How can a small helical protein grip a surface that mixes greasy side chains with charged ones? The site on this target, the Trp operon repressor from unclassified Gammaproteobacteria (possibly one domain of it), is mostly helical and sets leucines, valines and aromatic rings among glutamates, lysines and arginines. The binder is a 63-residue minibinder. All structures and binding changes here come from computation, and no measurement has confirmed them.

Target sequence: MSVANAKEVKEFTELCINAKNPRLITLLFNLFFTHEELENLSLRVSIVSELIKKEKTQREIAKHLNVSIAKISRGSNELKRTDKKLLAYLESHLHCK

Starting binder: MSEKEESRAIMYALPVILFYQMQGRKSGKPVTIEDMEEGLREVVKDPEMLEMAISFLRLIMNI

In silico complex, binder last:
């Protein structure tokens, strides 16, 4: 039921945000998620980061991350549809350590 | 919106994605992006933060 899920997701997200410790966050993620789930998410974030940097062609990014050109192209298309405010934030955040 | 608030908005999206993916895996029921957005609305109450978190969630989940 949505109320129970709402409480659980709220508790989990607050746990992650309040951890403020990369090792604790890593332990939490490994506790709840499979390695494949974490790798897939991390890869999607890496694709976004590389596309925003605009330092490599799509083929170069695919080679660098060892993923298909189709996945890079899909990421590029999603970025074209993304809110410009979010894109500006990601550019400043992903380039600042 | 400050950079700290923007970071917090994005920080909500990733745990929410992962939480619902885990729930779907354990339950065997499909989980949609709309389910994740509903979960975000329960966690993020500030409208500007919520809009940014939803936008980030949509970006990540459609790749």
């Amino acid at each position: 039921m949505s109320v129970a899920n709402a409480k659980e997701v709220k508790e989990f997200t607050e746990l992650c945000i309040n951890a403020k410790n990369p090792r604790l966050i890593t332990l939490l993620f490994n506790l709840f998620f499979t390695h494949e789930e974490l790798e897939n998410l991390s890869l999607r974030v890496s694709i976004v980061s590389e596309l925003i940097k605009k330092e490599k062609t799509q083929r170069e990014i695919a080679k660098h991350l060892n993923v298909s050109i189709a996945k890079i192209s899909r990421g590029s298309n999603e970025l074209k549809r993304t809110d410009k405010k979010l894109l500006a934030y990601l550019e400043s955040h992903l380039h600042c350590k | 919106m400050s950079e700290k608030e923007e970071s917090r908005a994005i920080m909500y999206a990733l745990p929410v994605i992962l939480f619902y993916q885990m729930q779907g895996r354990k339950s065997g029921k499909p989980v949609t992006i709309e389910d994740m957005e509903e979960g975000l609305r329960e966690v993020v109450k500030d409208p500007e933060m919520l809009e940014m978190a939803i936008s980030f969630l949509r970006l990540i989940m459609n790749i």

Every swap is in the binder, and each mutant is built from and compared with the current lead, initially the starting design.

Problem: What does Q23L, in the binder's first helix, do?

Solution: Predicted affinity rises. The glutamine only grazes target E8, whereas leucine rests against target N5, probably giving a snugger fit at this edge. The mutant becomes the current lead.

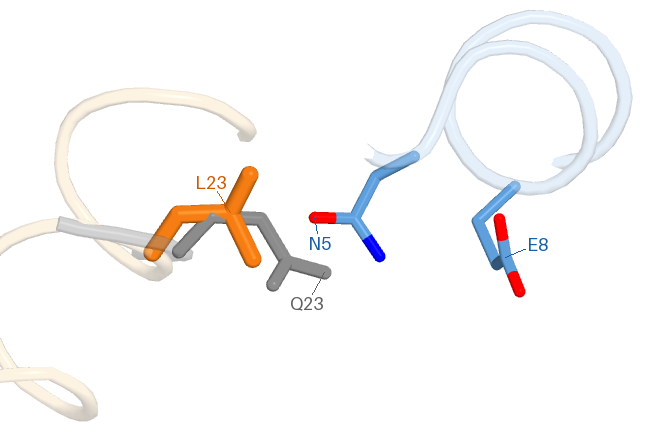
Q23L near target N5 and E8, with the old side chain gray, the new one orange and target residues blue. Each close-up shows one of several predicted models, with close polar atoms joined by dashes; the text follows the consensus of the predictions, so the two can differ.

Problem: How does S7T, earlier in that helix, fare?

Solution: It is predicted to be harmless, with no gain. Threonine retains serine's hydroxyl, and both residues hydrogen-bond to and lie against target Y89. The lead keeps serine.

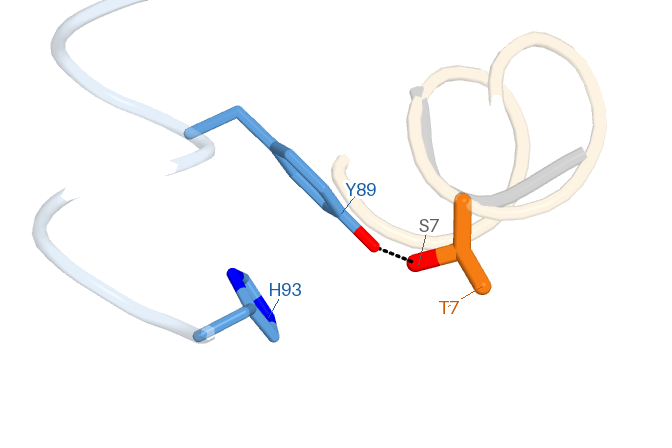
S7T with target Y89 and H93.

Problem: What follows when M61E puts a charge in the third helix?

Solution: Predicted affinity holds steady, and the swap is dropped. Glutamate forms a salt bridge with target R44, but the backbone hydrogen bonds from binder positions 60 and 61 to that arginine disappear. The changes may cancel.

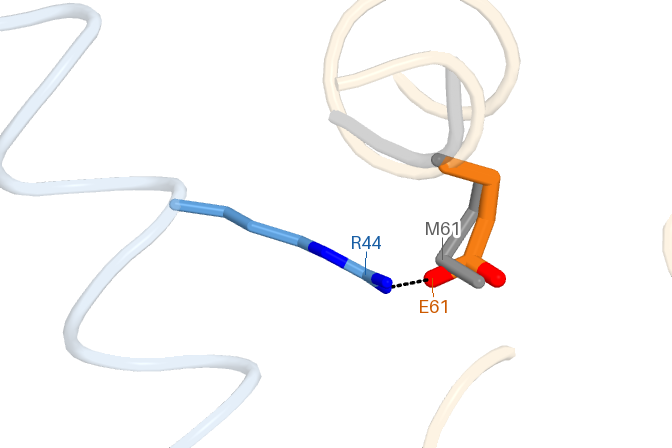
M61E with target R44.

Problem: What about S7A+R25M, both in the first helix?

Solution: The pair is expected to reduce affinity and is discarded. Alanine cannot make serine's hydrogen bond to target Y89. Binder R25 hydrogen-bonds to the backbone of target F32, lies along T34 and forms a salt bridge with E37, while methionine merely brushes target E36 and E37. Losing these polar links plausibly explains the drop, though neither swap can be blamed individually.

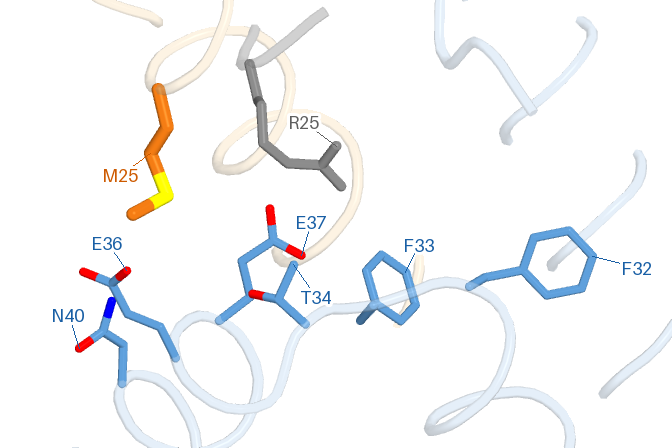
R25M with target F32, F33, T34, E36, E37 and N40.

Problem: How does the second helix respond to V43D?

Solution: Predicted affinity barely moves. Valine touches target V9, K10 and T13, and aspartate retains only K10. An acid near that lysine, or repacking along the binder's first helix, may compensate. Valine stays.

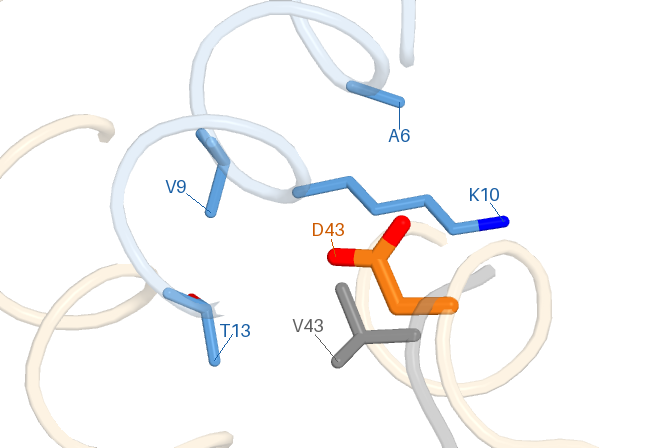
V43D with target A6, V9, K10 and T13.

Problem: Does I60M, in the third helix, change anything?

Solution: The swap is predicted to be neutral and is not kept. Isoleucine sits against target R44 and V45, and methionine against L41 and R44. Backbone hydrogen bonds to R44 are lost, yet either nonpolar side chain appears to serve.

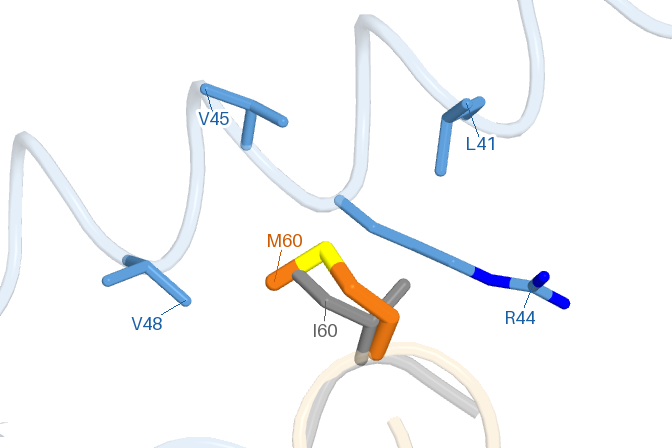
I60M with target L41, R44, V45 and V48.

Problem: What comes of M52F, in the same helix?

Solution: It is expected to enhance affinity. Phenylalanine preserves methionine's contacts with target K85 and L86 and also reaches Y89, so its broad ring probably covers this patch better. An unfavorable approach between binder E51 and target D83 also disappears. This mutant is now the current lead.

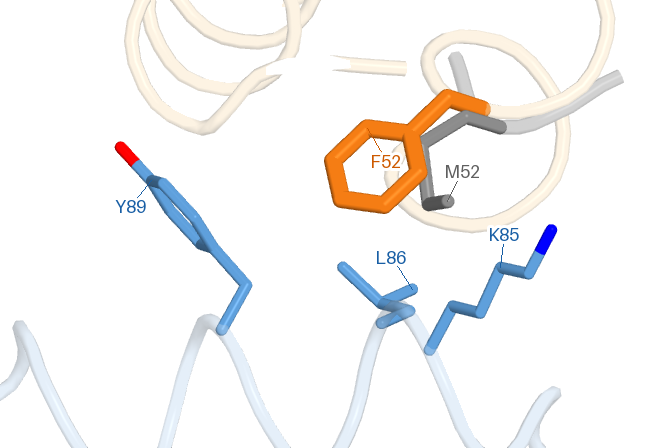
M52F with target K85, L86 and Y89.

Problem: What happens with L59I, an exchange of isomers in the third helix?

Solution: Predicted affinity falls, so leucine remains. It nestles among target V48, E78 and L79, whereas isoleucine keeps L79 but trades the others for T82 and L86. Branching nearer the backbone seems to fit this spot less well.

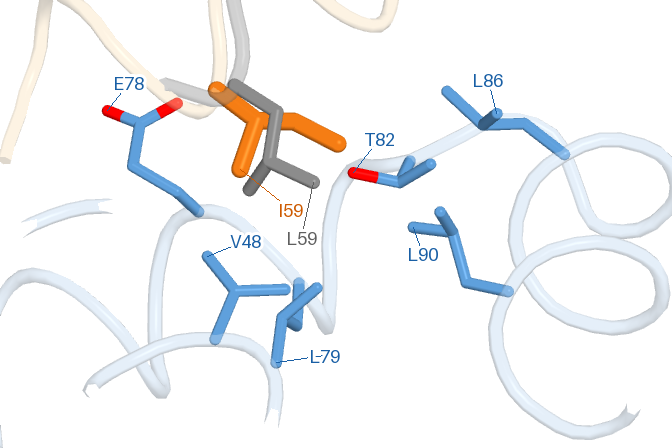
L59I with target V48, E78, L79, T82, L86 and L90.

Problem: How does V43D behave now that the lead carries F52?

Solution: Again it is predicted to be harmless, and again it is left out. Aspartate stays against target K10 and gives up V9 and T13. Elsewhere, binder L14 gains target F29 while binder E3 loses its hydrogen bond to target H93.

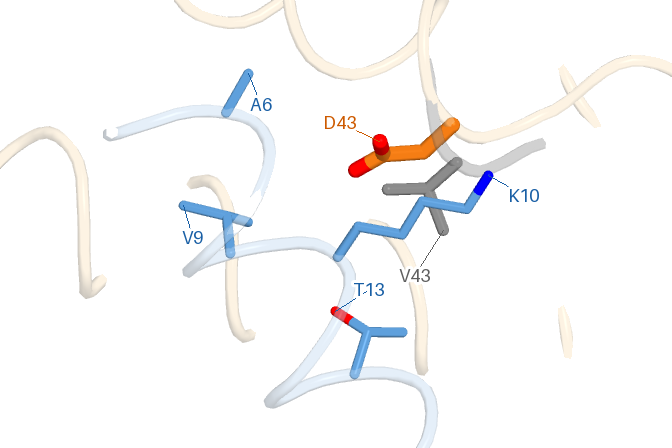
V43D with target A6, V9, K10 and T13.

Problem: What is the effect of removing a second-helix charge with D35N?

Solution: Predicted affinity is essentially unchanged, as is the lead. Aspartate touches target M1, and asparagine finds no lasting partner, suggesting that this contact at the chain's tip matters little.

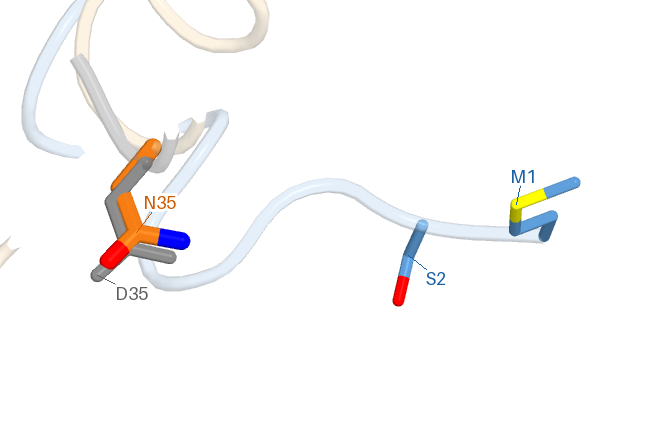
D35N with target M1 and S2.

Problem: Where does P15L+Q21M, in the first helix, take the design?

Solution: The pair is predicted to be helpful. Leucine keeps proline's contacts with target F12, T13 and C16 and extends to I17 and F29; replacing proline may also steady the helix. Methionine lies along target E37 and N40, where glutamine only skims E37. Fuller packing is a likely cause, but the credit cannot be divided. Both swaps enter the current lead.

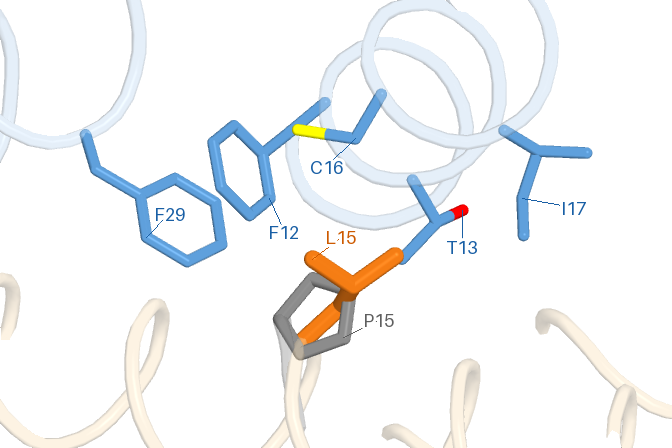
P15L with target F12, T13, C16, I17 and F29.

Problem: What does E6M do near the start of the first helix?

Solution: No real change in affinity is predicted, and glutamate is retained. Both side chains lean on target Y89, a contact that apparently does not depend on charge.

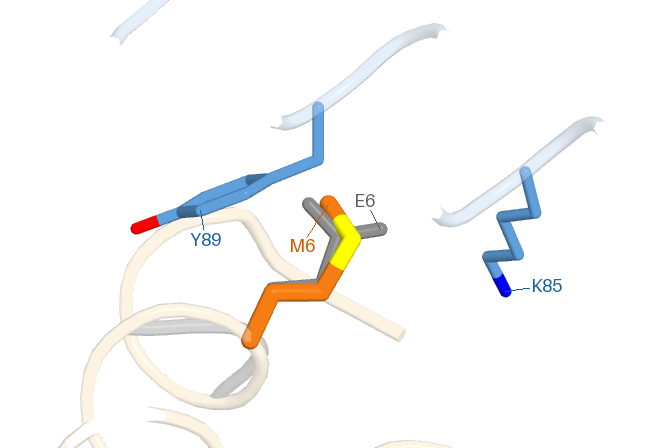
E6M with target K85 and Y89.

Problem: How does L15K+F52Q, spanning the first and third helices, turn out?

Solution: Predicted affinity falls sharply, and the mutant is rejected. It cannot be placed reliably on the target, so its contacts are unknown. In the lead, L15 fills the patch around target F12 and F29, and F52 covers target L86 and Y89. Burying charged or polar groups there is probably costly, though either swap or both could be responsible.

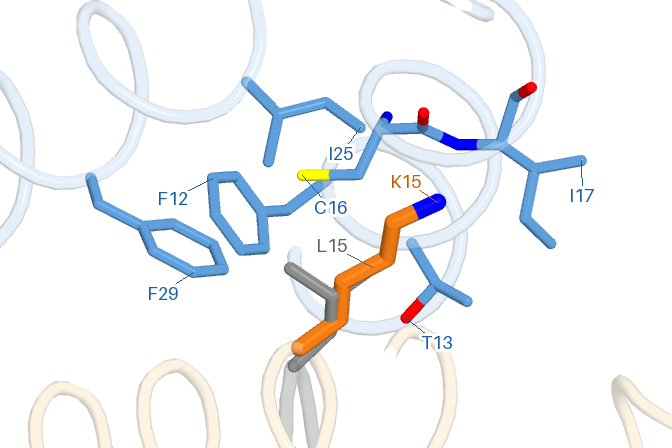
L15K with target F12, T13, C16, I17, I25 and F29.

Problem: What results from E42M in the second helix?

Solution: Predicted affinity stays level, so the swap is set aside. Glutamate touches target A6 and forms a salt bridge with K10; methionine touches A6 and V9. The new packing, with a fresh hydrogen bond from binder Y12 to target E14, may offset the lost bridge.

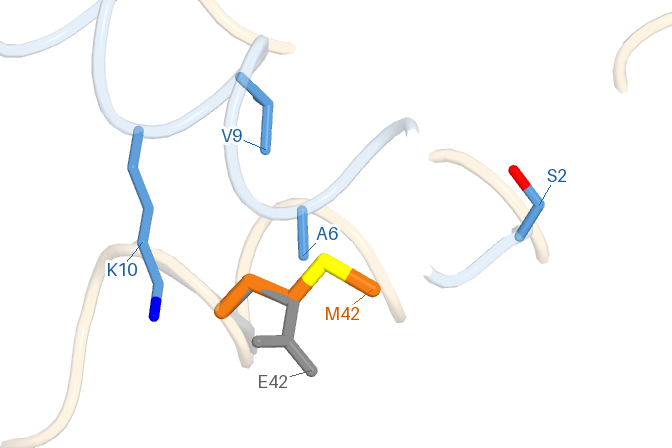
E42M with target S2, A6, V9 and K10.

Problem: How does I17L, in the first helix, compare?

Solution: It is predicted to be harmful and is not adopted. Both isomers contact target L41, so that contact does not explain the result. Binder M21 loses target N40 and binder M61 stops packing against target R44, hinting that the altered shape disturbs other parts of the interface.

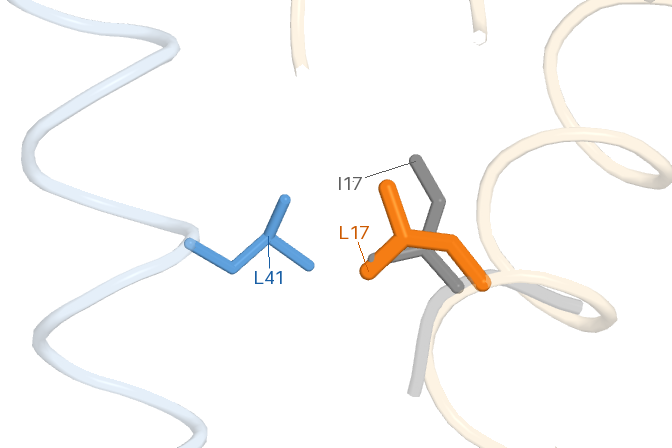
I17L with target L41.

Problem: And the same exchange earlier in that helix, I10L?

Solution: Predicted affinity is about the same, and isoleucine stays. Either residue rests on target Y89, which seems indifferent to where this side chain branches.

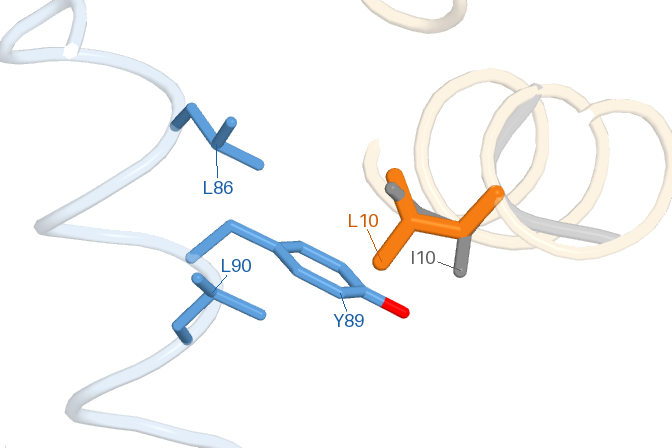
I10L with target L86, Y89 and L90.

Problem: What happens when Y20M removes a ring from the first helix?

Solution: The swap is expected to leave affinity much as it is and is not carried forward. Tyrosine lies against target V9 and methionine against target M1, perhaps an even trade.

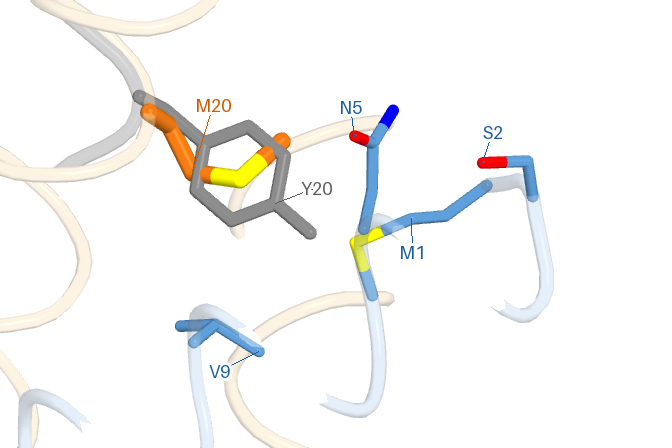
Y20M with target M1, S2, N5 and V9.

The best design overall carries P15L+Q21M+Q23L+M52F. Its predicted affinity is far above that of the start, and its interface is modelled with confidence.

Final binder: MSEKEESRAIMYALLVILFYMMLGRKSGKPVTIEDMEEGLREVVKDPEMLEFAISFLRLIMNI

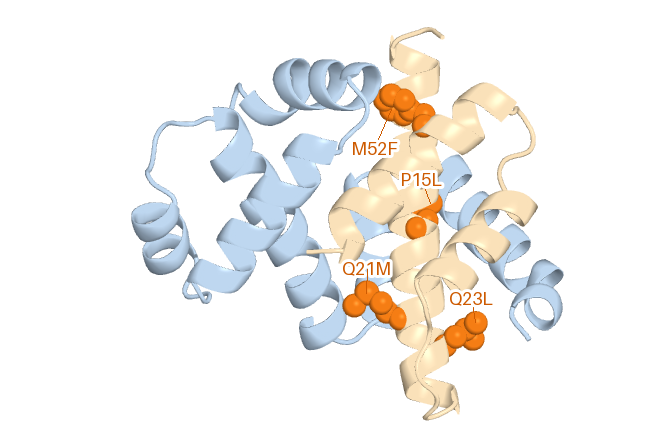
The final complex, with the target pale blue, the binder pale orange and side chains that differ from the start as orange spheres.

What does this target want from a binder? The predictions favor close nonpolar packing by the first and third helices. Binder L15, L18, F19 and M22 cover the hydrophobic surface around target F12, F29, F32 and F33, although of these only position 15 is varied here. Methionine at binder position 21, introduced together with L15, and leucine at 23 extend the coverage. Position 52 favors an aromatic ring against target K85, L86 and Y89, with binder F56 nearby on target L86 and L90.

Shape matters in places: the predictions favor isoleucine at binder position 17 and leucine at 59 over their respective isomers. They also favor keeping polar links, with a hydroxyl at position 7 for target Y89 and arginine at 25 for target F32 and E37. Binder positions 6, 10, 20, 35, 42, 43, 60 and 61 tolerate the swaps tried without a predicted gain. The changes to avoid are exchanging isomers at 17 or 59, stripping the polar groups from 7 and 25 together and, above all, putting charged or polar side chains at 15 and 52 together.